The target was a DUF1364 domain-containing protein from Pseudomonadota.

Target sequence: MTDLRKLARGQPCQLRLPGICNHDNETTVLAHVKAGWCGSSKPPDICGIWMCSNCHDVFDGRRYSEYSRTELDAEALRALTQQLVWYVRHGVVRW

Starting nanobody, numbered sequentially along the chain: QVQLVESGGGLVQPGRSLRLSCAASGYTIAFYYLAWYRQAPGKQRELVASIGIFGRTYYADSVKGRFTISRDNGKNTVYLQMNSLKPEDTAVYYCNVEYWDYWGQGTQVTVSS

All structures and binding effects described here were predicted by computation, and none was measured.

The first variant, F54W, scored below the starting design, which remained the reference. Phe54, in the nanobody's CDR2, had rested against Glu71 and Ala74 on a target helix. Tryptophan kept those contacts, reached the target's Glu75 and hydrogen-bonded to the Glu71 backbone. The added contact did not pay, perhaps because a bulky ring is a poor neighbor for acidic side chains that favor water.

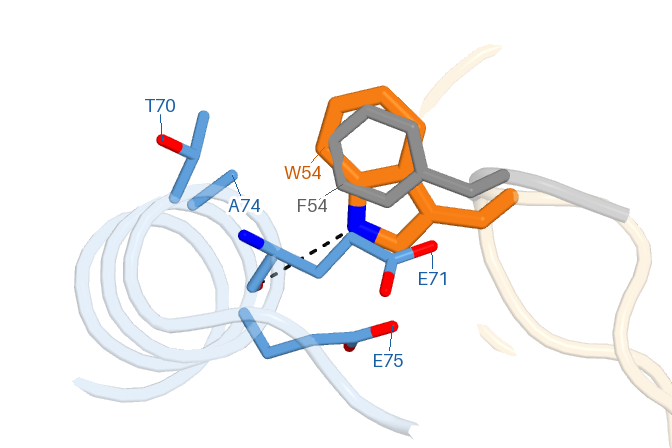
F54W near the target's Glu71, Ala74 and Glu75, with the old side chain gray, the new one orange and target residues blue. The close-ups each come from a single predicted structure, whose polar contacts are dashed; the text follows the consensus of the predictions, so the two can differ.

G52R/E98Q was far less likely to bind, by the model, and had no reliable placement on the target. Gly52 in CDR2 had only grazed the target's Pro18 and Glu75, while Glu98 in CDR3 had formed salt bridges with the target's Arg16 and Arg78. Glutamine keeps the shape of glutamate but loses its charge, and arginine needs much more room than glycine. Either replacement could have been responsible.

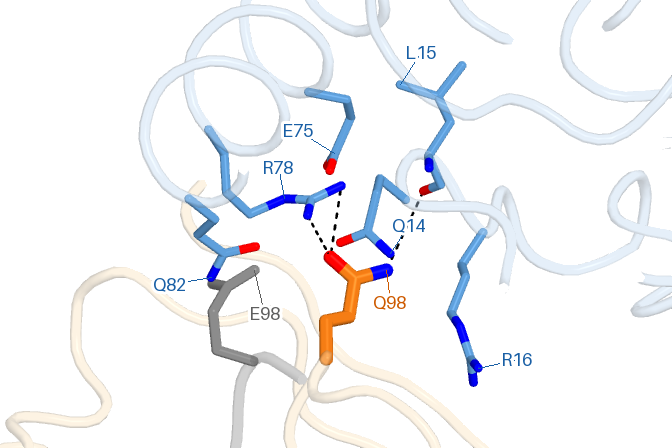
E98Q with the target's Arg16, Arg78 and Gln82.

I53K/W100Y also scored far below the reference, and the model could not settle on a complex. Ile53 in CDR2 had lain against the target's Ala74 and Glu75, and Trp100 in CDR3 against its Pro12. Lysine might seem a good partner for Glu75, but it gave up a compact hydrophobic side chain just as tyrosine shrank the ring at position 100.

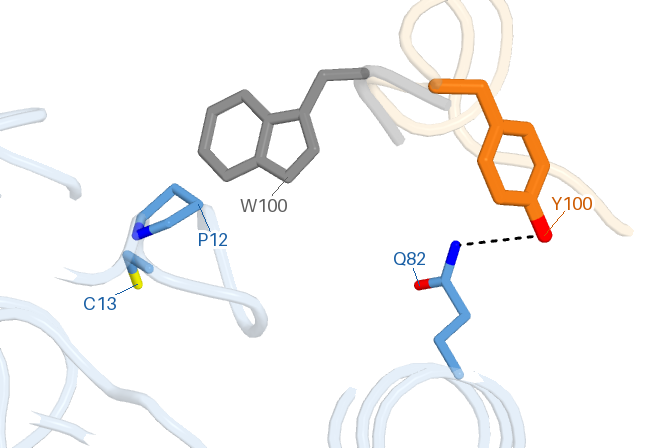
W100Y with the target's Pro12, Cys13 and Gln82.

F54N was predicted to strengthen binding and became the reference. Asparagine gave up the contact with the target's Ala74, stayed against Glu71, and hydrogen-bonded to both the Glu71 backbone and Glu75. The neighboring binder residue, Ile53, also gained contact with the target's Arg78. Tryptophan had made the same backbone bond, so the advantage more probably came from fitting a small polar group to this acidic stretch of helix.

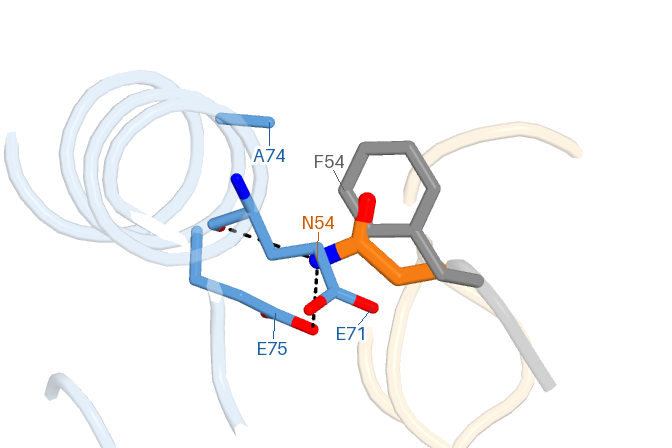
F54N with the target's Glu71, Ala74 and Glu75.

By the score, I53F/Y102W was far inferior to this new reference, and its position on the target was uncertain. Ile53 had fitted against the target's Ala74, Glu75 and Arg78, with its backbone hydrogen-bonded to Glu75. Tyr102 in CDR3 had only brushed the target's Arg89. Crowding at the closely fitted position 53 was a plausible cause, although both side chains grew at once.

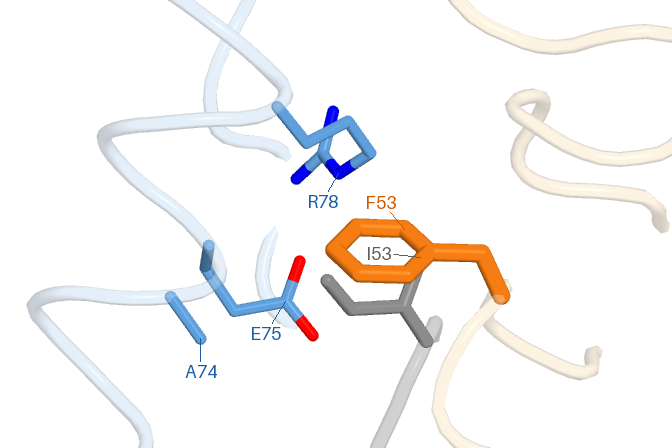
I53F with the target's Ala74, Glu75 and Arg78.

Y33E/Y58A was predicted to weaken binding greatly and yielded no dependable complex. Tyr33 in CDR1 had lain against the target's Arg16, Pro18 and Arg78, and Tyr58 in CDR2 had covered its Pro18 and Gly19. Flat aromatic rings pair well with proline and with the face of an arginine. Any attraction between the new glutamate and the arginines apparently could not offset the removal of both rings.

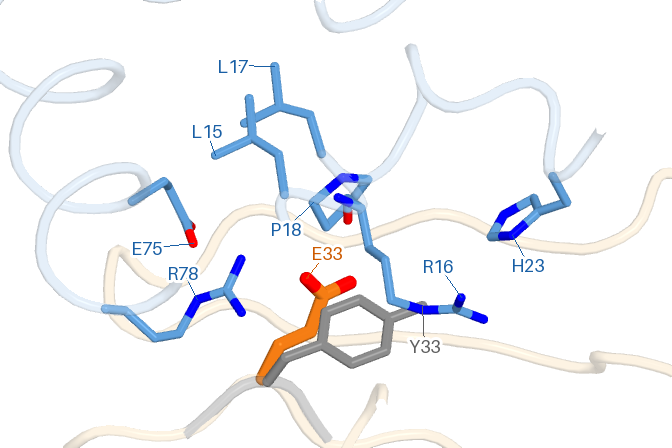
Y33E, laid onto the earlier design's pose, with the target's Arg16, Pro18 and Arg78.

R56K/W100N scored below the reference. Arg56 in CDR2 had formed salt bridges with the target's Glu66 and Glu71 and a hydrogen bond to the Glu66 backbone. Lysine, with fewer hydrogen-bond donors, stayed against Glu66 and Tyr67 but kept only the Glu71 bridge. Meanwhile, the nanobody's Trp100, which by now rested on the target's Trp86, gave way to an asparagine that merely skimmed Gln14, Gln82 and Arg89. Both losses may have mattered.

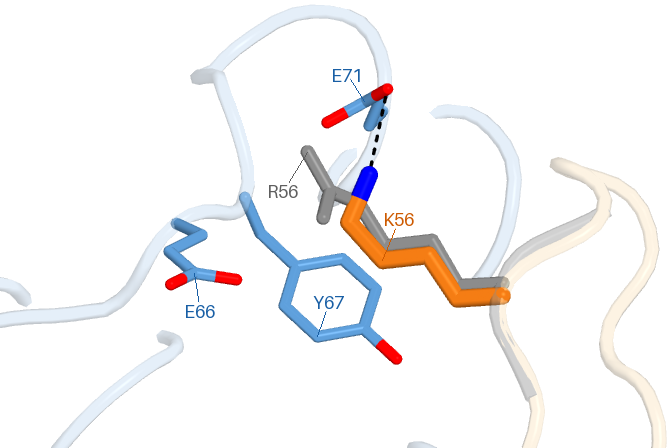
R56K with the target's Glu66, Tyr67 and Glu71.

With Y32W/Y58R, the nanobody was much less likely to bind, by the model, which found no convincing arrangement. Tyr32 in CDR1 had sat at the fringe of the target's Arg78 and Gln82, and tryptophan added bulk there. Arginine at position 58 replaced the ring over the target's Pro18 and Gly19, a patch with no charge to complement it. The two effects could not be separated.

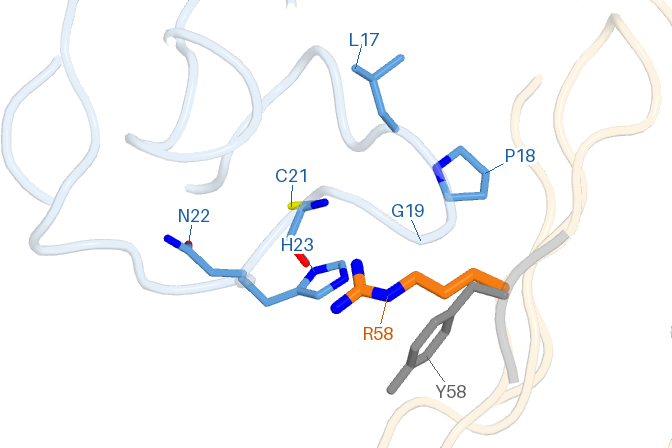
Y58R, laid onto the earlier design's pose, with the target's Pro18, Gly19 and His23.

Y33F/N54Y/Y99F fell far below the reference in score, with no trustworthy binding geometry. The phenylalanines removed the hydroxyls of Tyr33 and of Tyr99, a CDR3 residue that had leaned on the target's Pro12 and Arg16. Tyrosine at position 54 brought a ring back in place of the amide bonded to the target's Glu71 and Glu75. That fitted the earlier preference for asparagine, though the lost hydroxyls might also have counted.

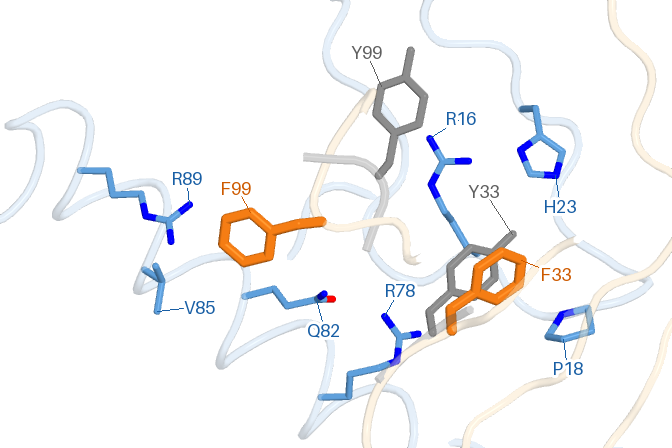
Y99F and Y33F with the target's Arg16, Pro18, Arg78 and Gln82.

On its own, E98L was predicted to weaken binding sharply, and the nanobody could no longer be placed with confidence. Glu98 had lain against the target's Arg78 and Gln82 and formed a salt bridge with Arg78. Leucine is similar in size but cannot pair with a charge. This isolated replacement suggested that the site needed an acid, in keeping with the earlier variant containing Gln98.

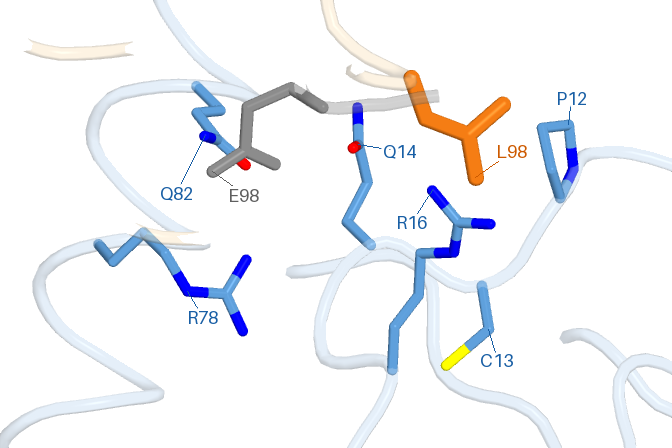
E98L with the target's Arg16, Arg78 and Gln82.

Y32N/Y99I proved superior by the score and took over as the reference. Where Tyr32 had made only glancing contact, asparagine formed a hydrogen bond to the target's Gln82, a natural pairing of amides. Isoleucine at position 99 kept the contact with the target's Pro12 but, in this structure, lost that with Arg16. The new bond offered one explanation, but neither replacement was tested alone.

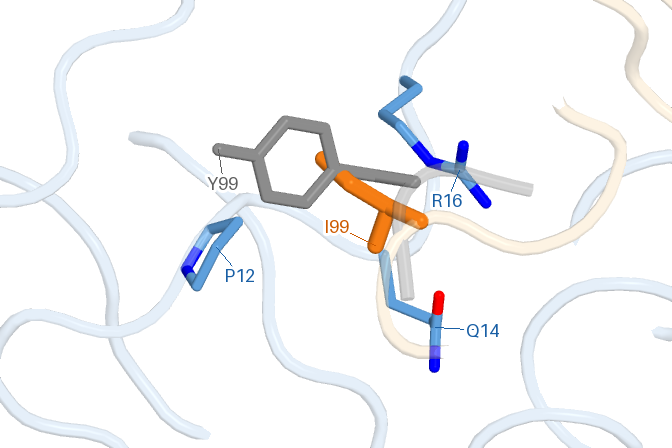
Y99I with the target's Pro12, Gln14 and Arg16.

Y27F/I51T scored above that design and was carried forward as the reference. Tyr27 in CDR1 had just reached the target's Gln82, whereas phenylalanine made no consistent target contact. In CDR2, Thr51 grazed the target's Pro18 much as isoleucine had. These contacts did not explain the gain, which may have arisen from how the nanobody's loops were supported.

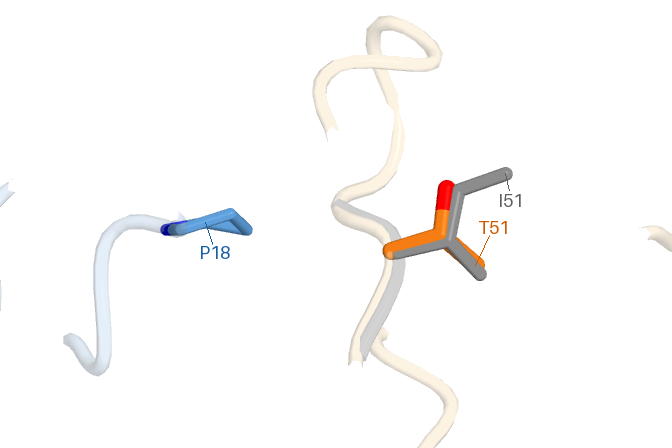
I51T with the target's Pro18.

I99L was less likely to bind, by the model. In the reference, Ile99 touched the target's Pro12 and Arg16, but leucine lay against Gln82 instead. The nanobody's Glu98 traded a salt bridge with the target's Arg89 for one with Arg16, and Asn54 regained a bond to Glu75. The binder also lost the bridge from Asp101 to Arg89 and the backbone bond from Val97 to Gln82. A small change in branching seemed to have reseated CDR3.

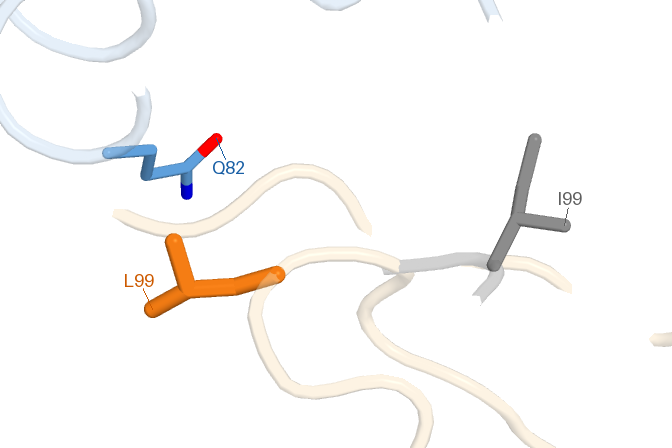
I99L, with the old binder laid onto the new pose, beside the target's Gln82.

Y33K/Y58R/Y102F was far inferior by the score and produced no credible complex. It replaced both tyrosines around the target's Pro18 with positive side chains and removed the hydroxyl from Tyr102, which had rested on the target's Arg89. Lys33 would have sat near the target's Arg16 and Arg78, so repulsion was a reasonable suspect, though not an isolated one.

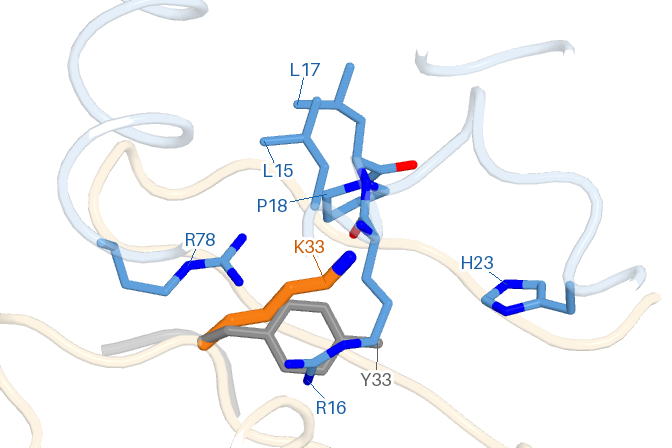
Y33K, laid onto the earlier design's pose, with the target's Arg16, Pro18 and Arg78.

The model predicted that D101L would weaken binding. Asp101 in CDR3 had formed a salt bridge with the target's Arg89, and leucine could only lie alongside that arginine. The nanobody's Glu98 gained contact with the target's Gln82, but Val97 lost its backbone bond to Gln82 and Tyr102 lost contact with Arg89. In this arrangement of the loop, the charge pair appeared to be useful.

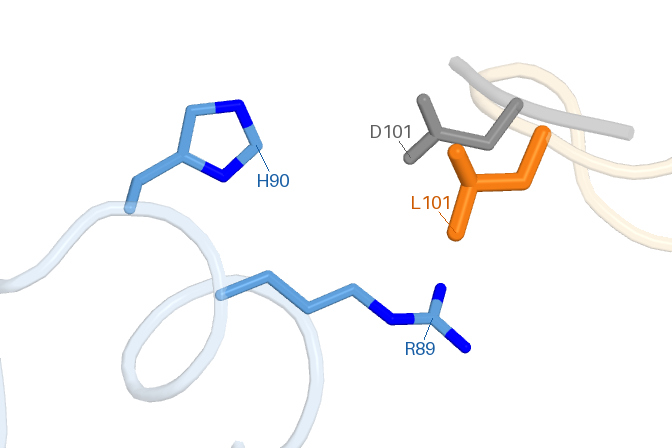
D101L with the target's Arg89 and His90.

F27Y, which restored the original residue, scored below the reference. Tyrosine again brushed the target's Gln82, while the nanobody's Ile99 lost contact with the target's Arg16. Phenylalanine was therefore preferred in this sequence despite having no steady partner on the target, presumably through an indirect effect.

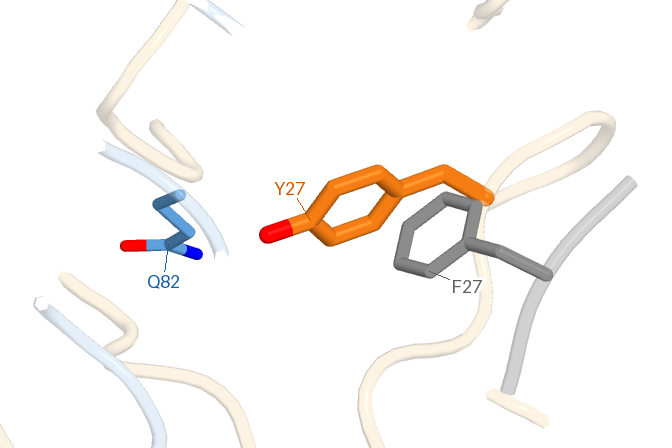
F27Y with the target's Gln82.

G52R/R56N/V97S was far less likely to bind, by the model, and no clear placement emerged. Asparagine at position 56 removed the charge that had paired with the target's Glu71 and shortened the reach toward Glu66 and Tyr67. Arginine again added bulk in place of Gly52. Val97 in CDR3 had bonded to the target's Gln82 through its backbone, which serine could also do in principle. No single cause could be assigned.

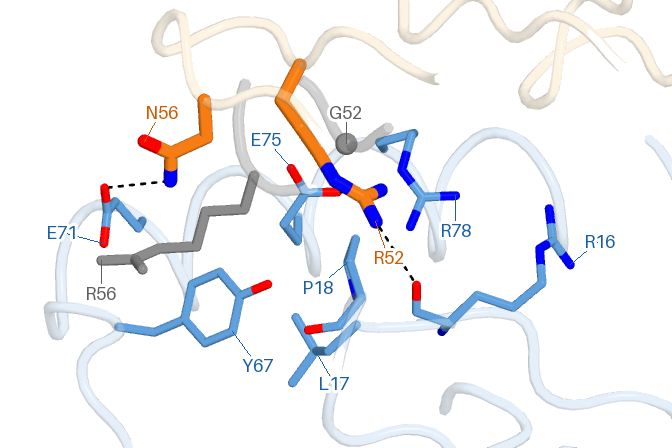
G52R and R56N with the target's Pro18, Tyr67, Glu71 and Glu75.

F27Y/I99L/D101L scored above the reference and replaced it, although each of these replacements had scored below that same reference alone. This time Leu99 kept the contacts with the target's Pro12 and Arg16. Leu101 gave up the salt bridge to the target's Arg89, and Tyr27 lightly touched Gln82. The nanobody's Val97 lost its backbone bond to Gln82, and Trp100 left Pro12.

The nanobody's Glu98 also released the target's Arg89, forming salt bridges with both Arg16 and Arg78 and a backbone hydrogen bond to Arg16. The combination may have let CDR3 settle where this acid was better paired, which the single replacements had not fully achieved.

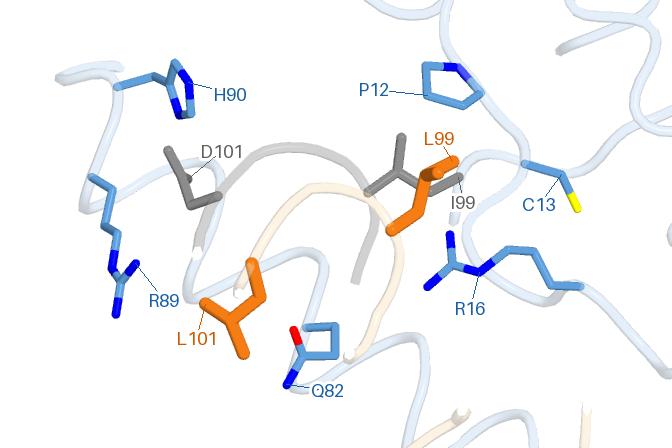
I99L and D101L with the target's Pro12, Arg16, Gln82 and Arg89.

N54W/W100F was predicted to weaken binding substantially and was not kept. Trp54 retained the bond to the target's Glu71 backbone and spread over Tyr67, Ala74 and Glu75, but the nanobody's Ile53 lost its bond to Glu75 and its contact with Arg78, and Arg56 lay less closely against Glu66. Trp100 had nestled among the target's Val85, Trp86, Arg89 and His90. Phenylalanine shifted toward the target's Pro12, Gln14 and Trp50, keeping Trp86 and bonding through its backbone to Arg89, while framework Tyr37 gained a bond to the target's Arg16. As in the first variant, bulk at position 54 seemed unhelpful, although Phe100 could have shared the blame.

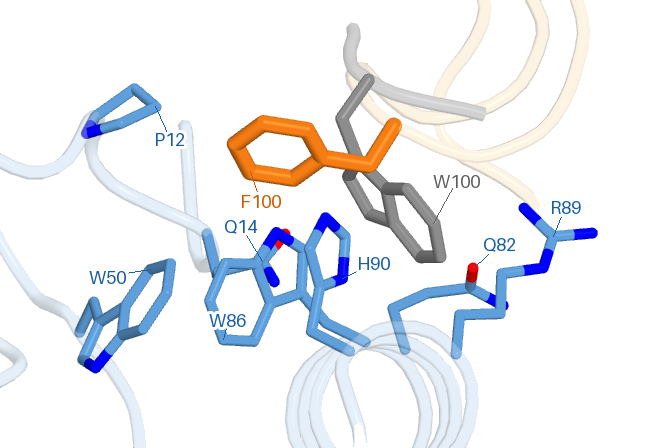
W100F with the target's Pro12, Gln14, Trp50, Trp86 and Arg89.

The best design overall was the one reached with F27Y/I99L/D101L. It differed from the start by Y32N/I51T/F54N/Y99L/D101L, scored far above it and had a confidently predicted interface.

Final sequence: QVQLVESGGGLVQPGRSLRLSCAASGYTIAFNYLAWYRQAPGKQRELVASTGINGRTYYADSVKGRFTISRDNGKNTVYLQMNSLKPEDTAVYYCNVELWLYWGQGTQVTVSS

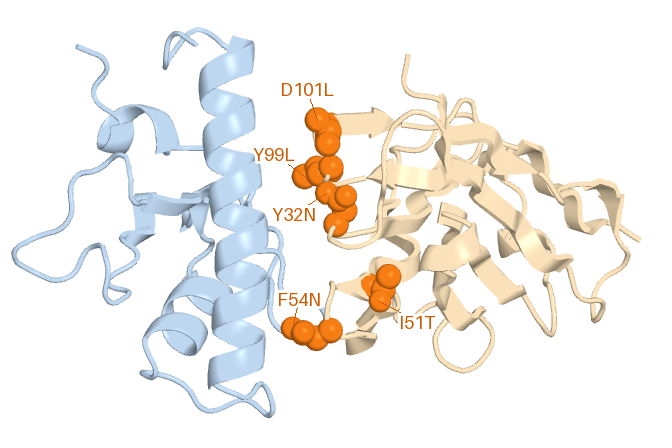
The whole final complex, with the target pale blue, the binder pale orange and the side chains that differ from the start as orange spheres.

Against this target, the predictions favored an acid at binder position 98, paired with the target's Arg16 and Arg78. Along the target's acidic stretch, they favored a small polar Asn54 at Glu71, with Arg56 reaching Glu66, Tyr67 and Glu71. Nonpolar contact came from Ile53 on the target's Ala74, Glu75 and Arg78, from Tyr33 on its Arg16 and Arg78, and from Tyr58 on its Pro18 and Gly19. In CDR3, an aliphatic residue at 99 covered the target's Pro12 and Arg16, and Trp100 lay among Val85, Trp86, Arg89 and His90. Framework Leu47 against the target's His23 and Tyr102 bonded to its Arg89 completed the interface.

The predictions most clearly disfavored removing the charge at binder position 98 or placing a large ring at 54. Variants that enlarged Gly52 or replaced Tyr33, Ile53, Arg56, Tyr58, Trp100 or Tyr102 also fared poorly, but always carried other replacements, so the evidence for each was weaker. Preferences at positions 27, 99 and 101 depended on one another, and the predictions favored judging those residues together.